A nanobody against a Fur family regulator from Sphingobacterium

The binder covers a surface made of one face of the target's N-terminal helix, the end of a later helix with its adjoining loop, and a nearby strand and loop. It is a mix of hydrophobic side chains, exposed backbone and charged groups. The target is a Fur family transcriptional regulator from Sphingobacterium, possibly a single domain of it.

Target sequence: MEHMRIALQEDIHRLLQDYCIEQQLQYSRKRHIILDQILLQKDWIDAVDLWISMKRTVSVSCIYQTLRLFVSAGIVEKKMKEDRTKLFRIAIKPD

Starting nanobody: QVQLVESGGGLVQAGGSLRLSCAASGYTSSYKAMGWFRQAPGKEREGVAAMHSSVDTALYADSVKGRFTISRDKGKNTVYLQMDSLKPEDTATYYCAALPSFSSDSPSTQWGQGTQVTVSS

This is the structural model for those sequences.
């Protein structure tokens, strides 16, 4: 299980690098560490809780912009709570 | 609605090869990937390979890496699965899917009807 997840993370990073090239964007260090953090989440998380889990090392605005990119790439899913809070989770799950 | 037409399944001896095809019509930008899943009797459906809709990056299950290759015809929304060095444990119904995300559990995932692959020893 853990060995498959490590290999899968490298594939997801490569996919995002290629997607960013296609979109004329950069796959920055900040985007890289945001991906690593969301890959660790077991369930839906909002952007503020993700920011706290990263010890506030990047801005909340950067997290929202990056999650939007991940959703457009198909790697992250989003949903909305009744209070309009957006929740996010990694789309690729270990079996 | 997207329509998926699968072909290429059949019976093959171990060590042999098959090529599956899936042609999509009505494919929209809401789908981020196309992929292949398989289900053997008494087992859960599992992902085999998936390819992003706009870039050439592919993802594979570890059990098929080095043996299976997913590819696409960019102009026709058609994906292929080249299956080499087939083993009896590859025996399953293979399903093509159009994926709104790389997750197979989305209710918006569209599935083909499946094609049987049987690998005899």
């Amino acid at each position: 299980m853990e060995h498959m997840r490590i290999a899968l993370q490298e594939d997801i990073h490569r996919l995002l690098q290629d997607y960013c090239i296609e979109q004329q964007l950069q796959y920055s260090r900040k985007r890289h560490i945001i991906l690593d953090q969301i890959l660790l989440q077991k369930d839906w998380i909002d952007a503020v809780d993700l920011w706290i889990s990263m010890k506030r090392t990047v801005s909340v605005s950067c997290i929202y912009q990056t999650l939007r990119l991940f959703v457009s790439a198909g790697i992250v899913e989003k949903k909305m709570k009744e209070d309009r809070t957006k929740l996010f989770r990694i789309a690729i799950k270990p079996d | 609605q997207v329509q998926l037409v699968e072909s290429g399944g059949g019976l093959v001896q171990a060590g042999g090869s098959l090529r599956l095809s899936c042609a999509a019509s009505g494919y929209t930008s809401s789908y981020k990937a196309m992929g292949w899943f398989r289900q053997a009797p008494g087992k859960e459906r599992e992902g085999v390979a998936a390819m992003h809709s706009s870039v050439d990056t592919a993802l594979y299950a570890d059990s098929v890496k080095g043996r299976f290759t997913i590819s696409r015809d960019k102009g026709k929304n058609t994906v292929y699965l080249q299956m080499d060095s087939l083993k009896p444990e590859d025996t399953a119904t293979y399903y093509c899917a159009a994926l709104p995300s790389f997750s197979s559990d989305s209710p918006s995932t569209q599935w083909g009807q499946g094609t049987q692959v049987t690998v005899s020893s």

Numbering runs sequentially along each chain, with no antibody scheme. At the outset, the binder's CDR2 and neighboring framework lie along the target helix from M4 to E22, while CDR3 reaches target G74, A91 and I92. Every structure and every verdict on binding here is computed, not measured. Each step mutates the binder and is compared with the reference, the best design up to that point.

We begin with T57D and S103Y, which seem to strongly disfavor complex formation with the target. Binder T57 packs against target L15 and hydrogen-bonds to D18, while binder S103 rests on target A91. The variant has no reliable pose. An aspartate facing D18 could be repelled, and a tyrosine could crowd A91, but the effects cannot be separated.

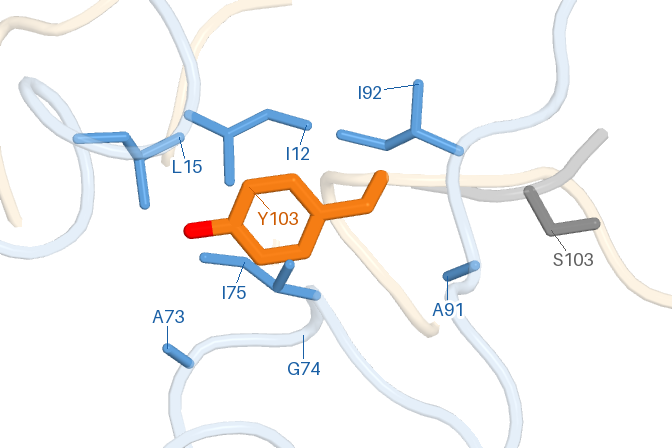
S103Y overlaid on the reference pose near target A91 and I92, with the old side chain gray, the new one orange and target residues blue. In every panel, a dashed line is a polar contact in that particular model; the discussion ignores those that don't recur across predictions.

Once L59K and F102Y are introduced, the nanobody is predicted to bind far more weakly. Binder L59 lies against target D11. Binder F102 packs on target L15, G74 and I92, and its backbone hydrogen-bonds to that of G74. Lysine beside D11 sounds attractive, yet no convincing complex emerges, perhaps because both mutations bring polar groups toward hydrophobic surface.

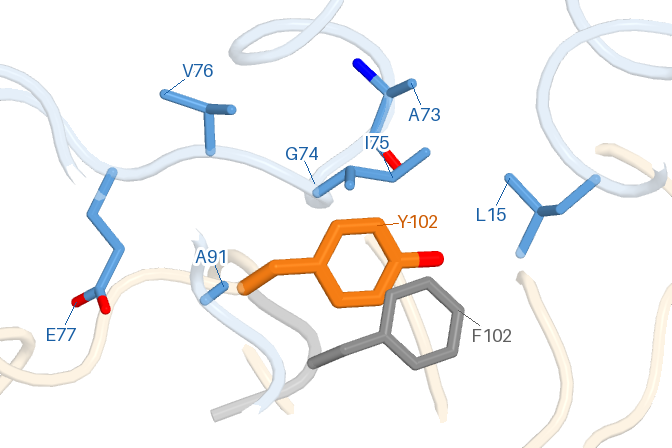
F102Y overlaid on the reference pose near target L15, G74 and I75.

S103N with S106N is expected to raise affinity. Binder N103 keeps the A91 contact and adds packing and a hydrogen bond to target E77, which N106 only grazes. The longer amide at 103 plausibly reaches a carboxylate that serine cannot, though neither mutation is tested alone. Binder D105 loses its salt bridge to target K93, but the pair becomes the reference.

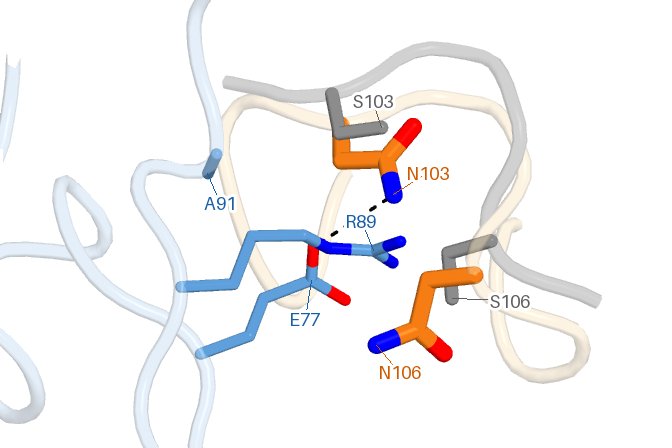
S103N and S106N beside target E77, R89 and A91.

Against this reference, K32Y seems to disfavor the complex heavily. Binder K32, in CDR1, lies over target S72, A73 and G74, where the helix ends. With tyrosine, the binder cannot be placed reliably. A flexible lysine may fit this turn where a rigid ring does not.

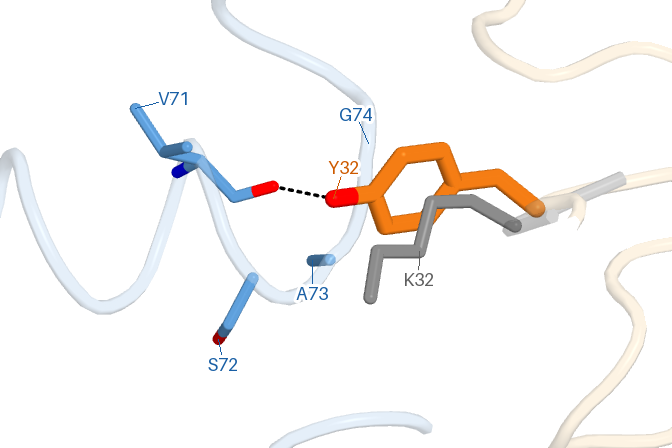
K32Y near target S72, A73 and G74.

With S101T, the modelled binding becomes tighter. Binder residue 101 trades packing on target G74 for packing on E77, and F102 gives up its packing on G74 while keeping the backbone hydrogen bond. Threonine retains the hydroxyl and adds a methyl group, which may settle CDR3 against the E77 strand. It is carried forward.

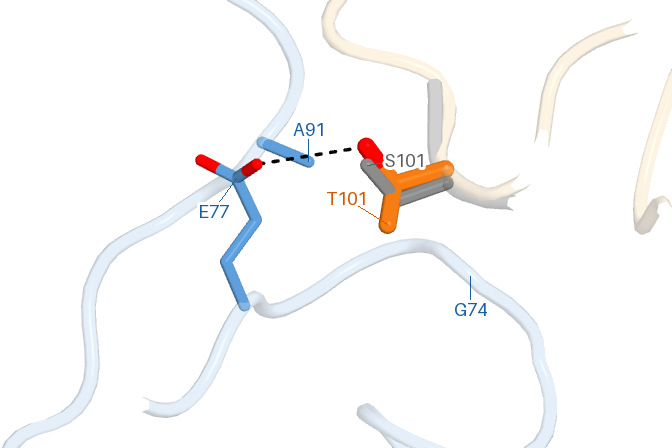
S101T with target G74, E77 and A91.

L59R with N103K is expected to lower affinity sharply. In the reference, binder L59 packs on target D11 and L15, and N103 bonds to E77. Both new cations could in principle find an acidic partner, but no dependable pose results. Opposite charge apparently does not make up for the original fit.

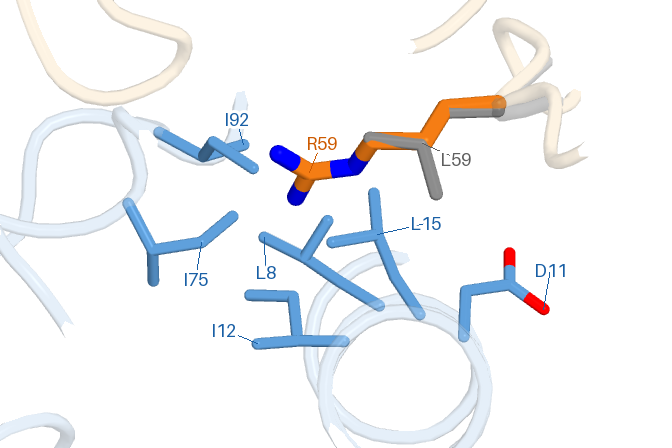
L59R overlaid on the reference pose near target D11, L15 and I92.

A58L and N103D together seem to work strongly against complex formation. Binder A58 only brushes target R14, whereas N103 is hydrogen-bonded to E77. Aspartate would replace the amide donor with a negative charge facing that glutamate. This could account for the lack of a credible pose, although the larger leucine may contribute.

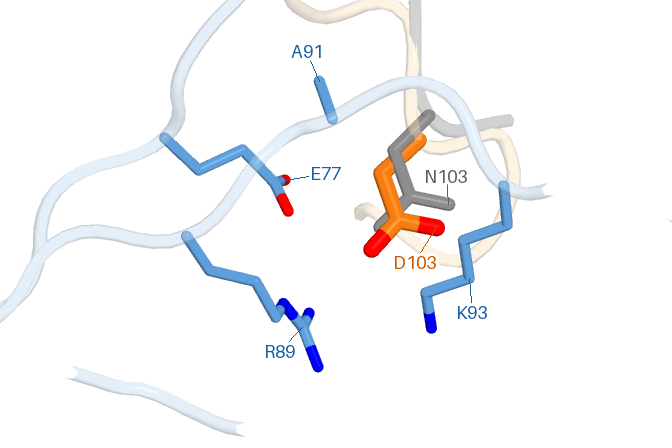
N103D overlaid on the reference pose near target E77, R89 and A91.

Once S54N and F102P go in, the binder is computed to be much weaker, with no settled position on the target. Binder S54 only skims target Y19 and E22, while F102 sits against L15, I75 and I92. Proline is the likelier cause, since it removes both the ring and the backbone NH available for bonding to G74.

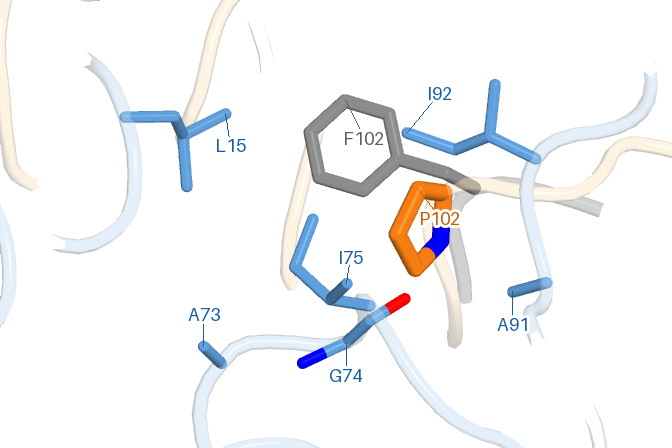
F102P overlaid on the reference pose near target L15, G74, I75 and I92.

F102H on its own is expected to reduce affinity greatly, and the pose becomes uncertain. Histidine keeps a flat ring and an ordinary backbone, but is smaller and more polar. The inference is that target L15, I75 and I92 need a hydrophobic partner, and that the backbone bond to G74 is not enough.

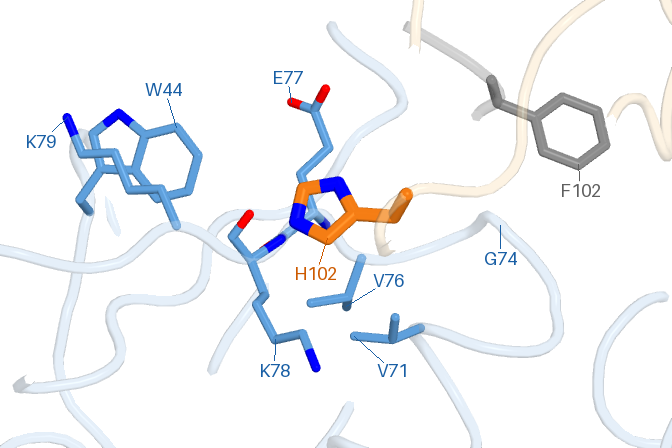
F102H overlaid on the reference pose, with target V71, G74, V76 and E77.

Relative to the reference, S54K with F102N seems to disfavor binding severely. Lysine at binder position 54 might reach target E22, but asparagine at 102 gives up the ring that covers the hydrophobic patch. No reliable complex forms in the model, so any benefit from the lysine stays hidden.

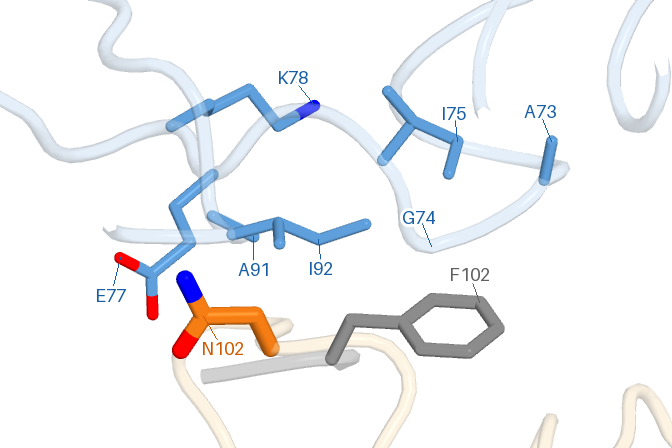
F102N overlaid on the reference pose near target G74, I75 and I92.

With T57N and the reversion N106S, the predicted binding becomes weaker. Binder N57 still packs on target L15 and hydrogen-bonds to D18. S106 loses a marginal touch on E77, and F102 regains packing on G74. These small differences do not really explain the decline.

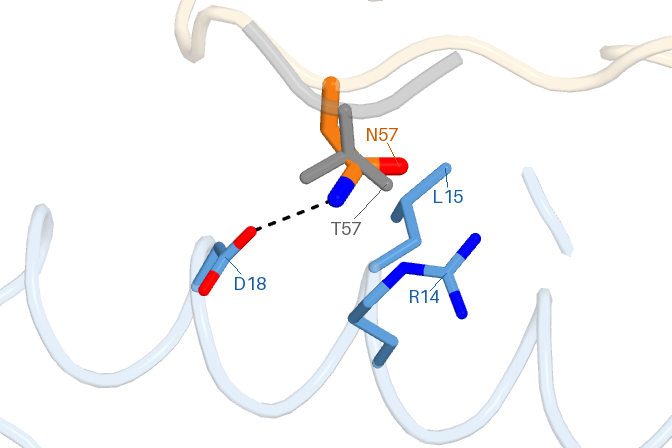
T57N beside target R14, L15 and D18.

H52N with S108D is expected to improve affinity. Binder N52 preserves the packing on target Y19 and the hydrogen bond to the A73 backbone, but no longer touches L15. D108 makes no lasting contact. Elsewhere in the binder, F102 recovers its packing on G74 and K32 leaves A73. The smaller amide may sit more comfortably, but the contacts do not assign credit. Both mutations join the reference.

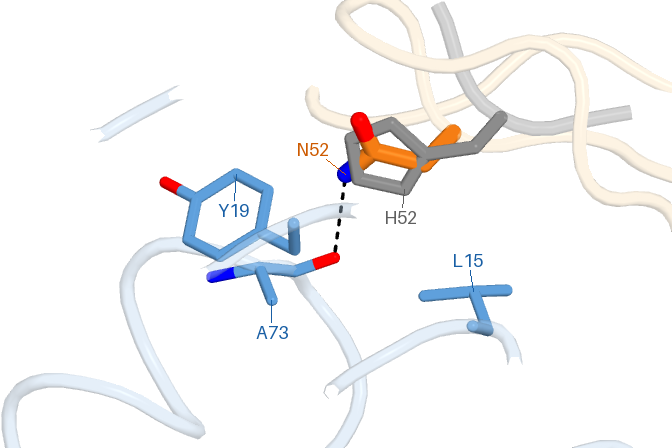
H52N among target L15, Y19 and A73.

N52T and L59N seem to disfavor the complex strongly, leaving no trustworthy pose. Threonine may be too short to keep binder N52's bond to the target A73 backbone. Binder L59 now packs on target D11, L15 and I92, a largely hydrophobic setting that should suit asparagine poorly.

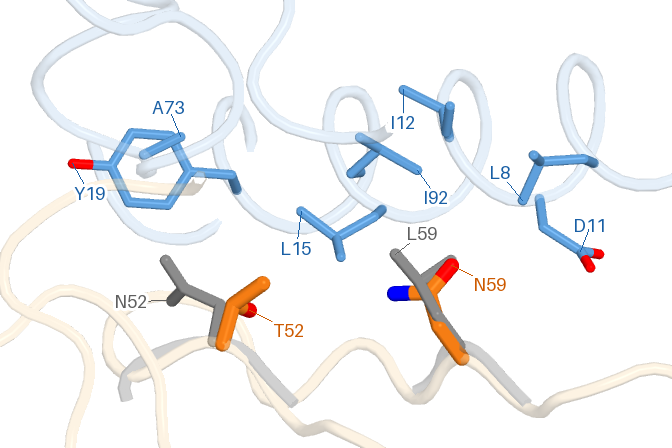
L59N and N52T overlaid on the reference pose near target D11, L15, Y19, A73 and I92.

Once N52H and T57V are introduced, the nanobody is predicted to be a far weaker binder, and its pose shifts. Valine cannot make threonine's hydrogen bond to target D18, and it moves from R14 and L15 to D18 and Y19. Binder H52 bonds to the backbone of target S72 instead of A73, binder S54 and V55 lose their respective packing on Y19 and D18, and binder D62 approaches the like-charged target D11. Histidine served in earlier references, so suspicion falls on the missing hydroxyl.

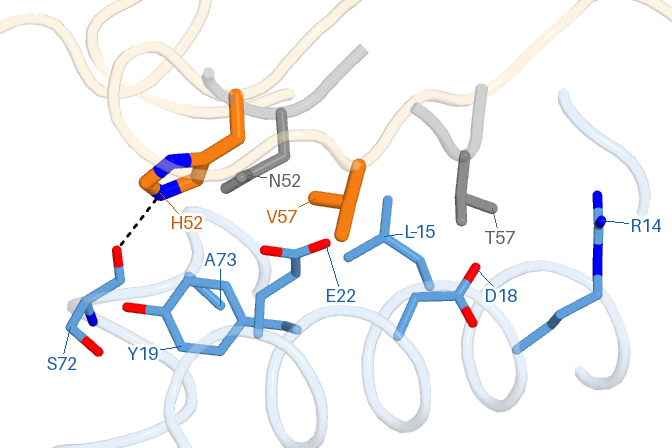
T57V and N52H near target L15, D18, Y19, S72 and A73.

T57Y with F102H is expected to cut affinity steeply, and again the binder cannot be confidently placed. Histidine at 102 is already damaging alone, so we learn little about tyrosine, although it looks bulky for threonine's place against target R14, L15 and D18.

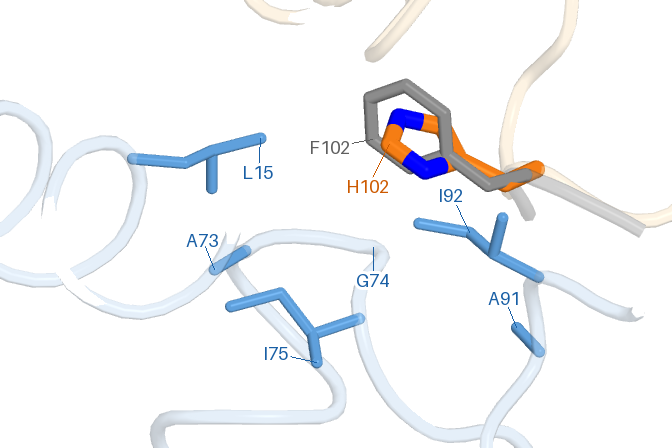
F102H near target L15, G74, I75 and I92.

N103V seems to disfavor complex formation very markedly. Binder N103 packs on target E77 and A91 and hydrogen-bonds to E77, whereas the valine variant has no dependable pose. Since serine is tolerated without that bond, valine's branched, nonpolar shape probably matters too.

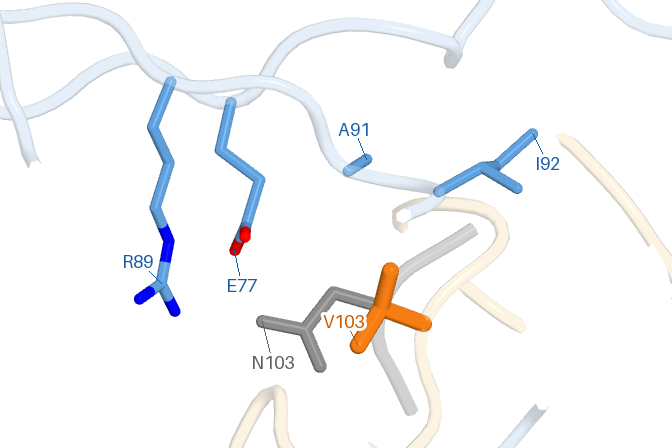
N103V beside target E77, R89 and A91.

The best design overall carries H52N, S101T, S103N, S106N and S108D. It is predicted to bind far better than the starting nanobody, with moderate confidence in the interface. In its model, binder T101 and N103 both hydrogen-bond to target E77, and binder D105 again pairs with target K93.

Final nanobody: QVQLVESGGGLVQAGGSLRLSCAASGYTSSYKAMGWFRQAPGKEREGVAAMNSSVDTALYADSVKGRFTISRDKGKNTVYLQMDSLKPEDTATYYCAALPTFNSDNPDTQWGQGTQVTVSS

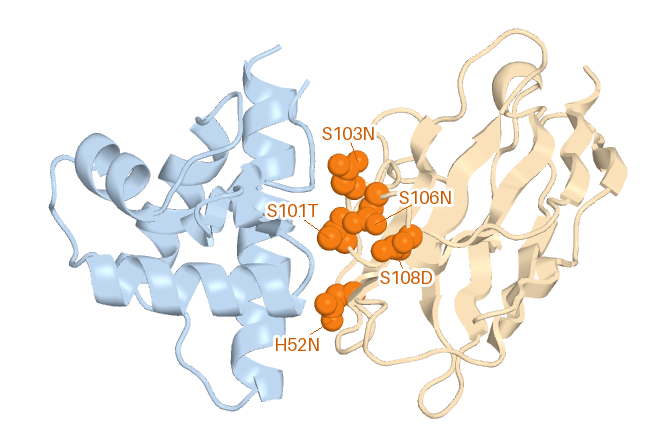
The final complex, with the target pale blue, the binder pale orange and the side chains that differ from the start as orange spheres.

For this target, the predictions favor a hydrophobic center surrounded by compact polar side chains. Binder position 102 wants phenylalanine against target L15, I75 and I92, with its backbone bonded to G74, and leucine at 59 covers the same patch. Around them, the models favor threonine at 101 and asparagine at 103 for target E77, threonine at 57 for D18, and asparagine at 52 for Y19 and the A73 backbone. Binder K32 rests on target G74, and the salt bridges from binder K65 to target D11 and binder D105 to target K93 remain at the edges, untested by mutation.

The clearest things to avoid, each shown by a single mutation, are histidine at 102, tyrosine at 32 and valine at 103. Paired mutations also argue, less firmly, against other replacements at 102, polar or charged residues at 59, charge or bulk at 103, and replacing the threonine at 57.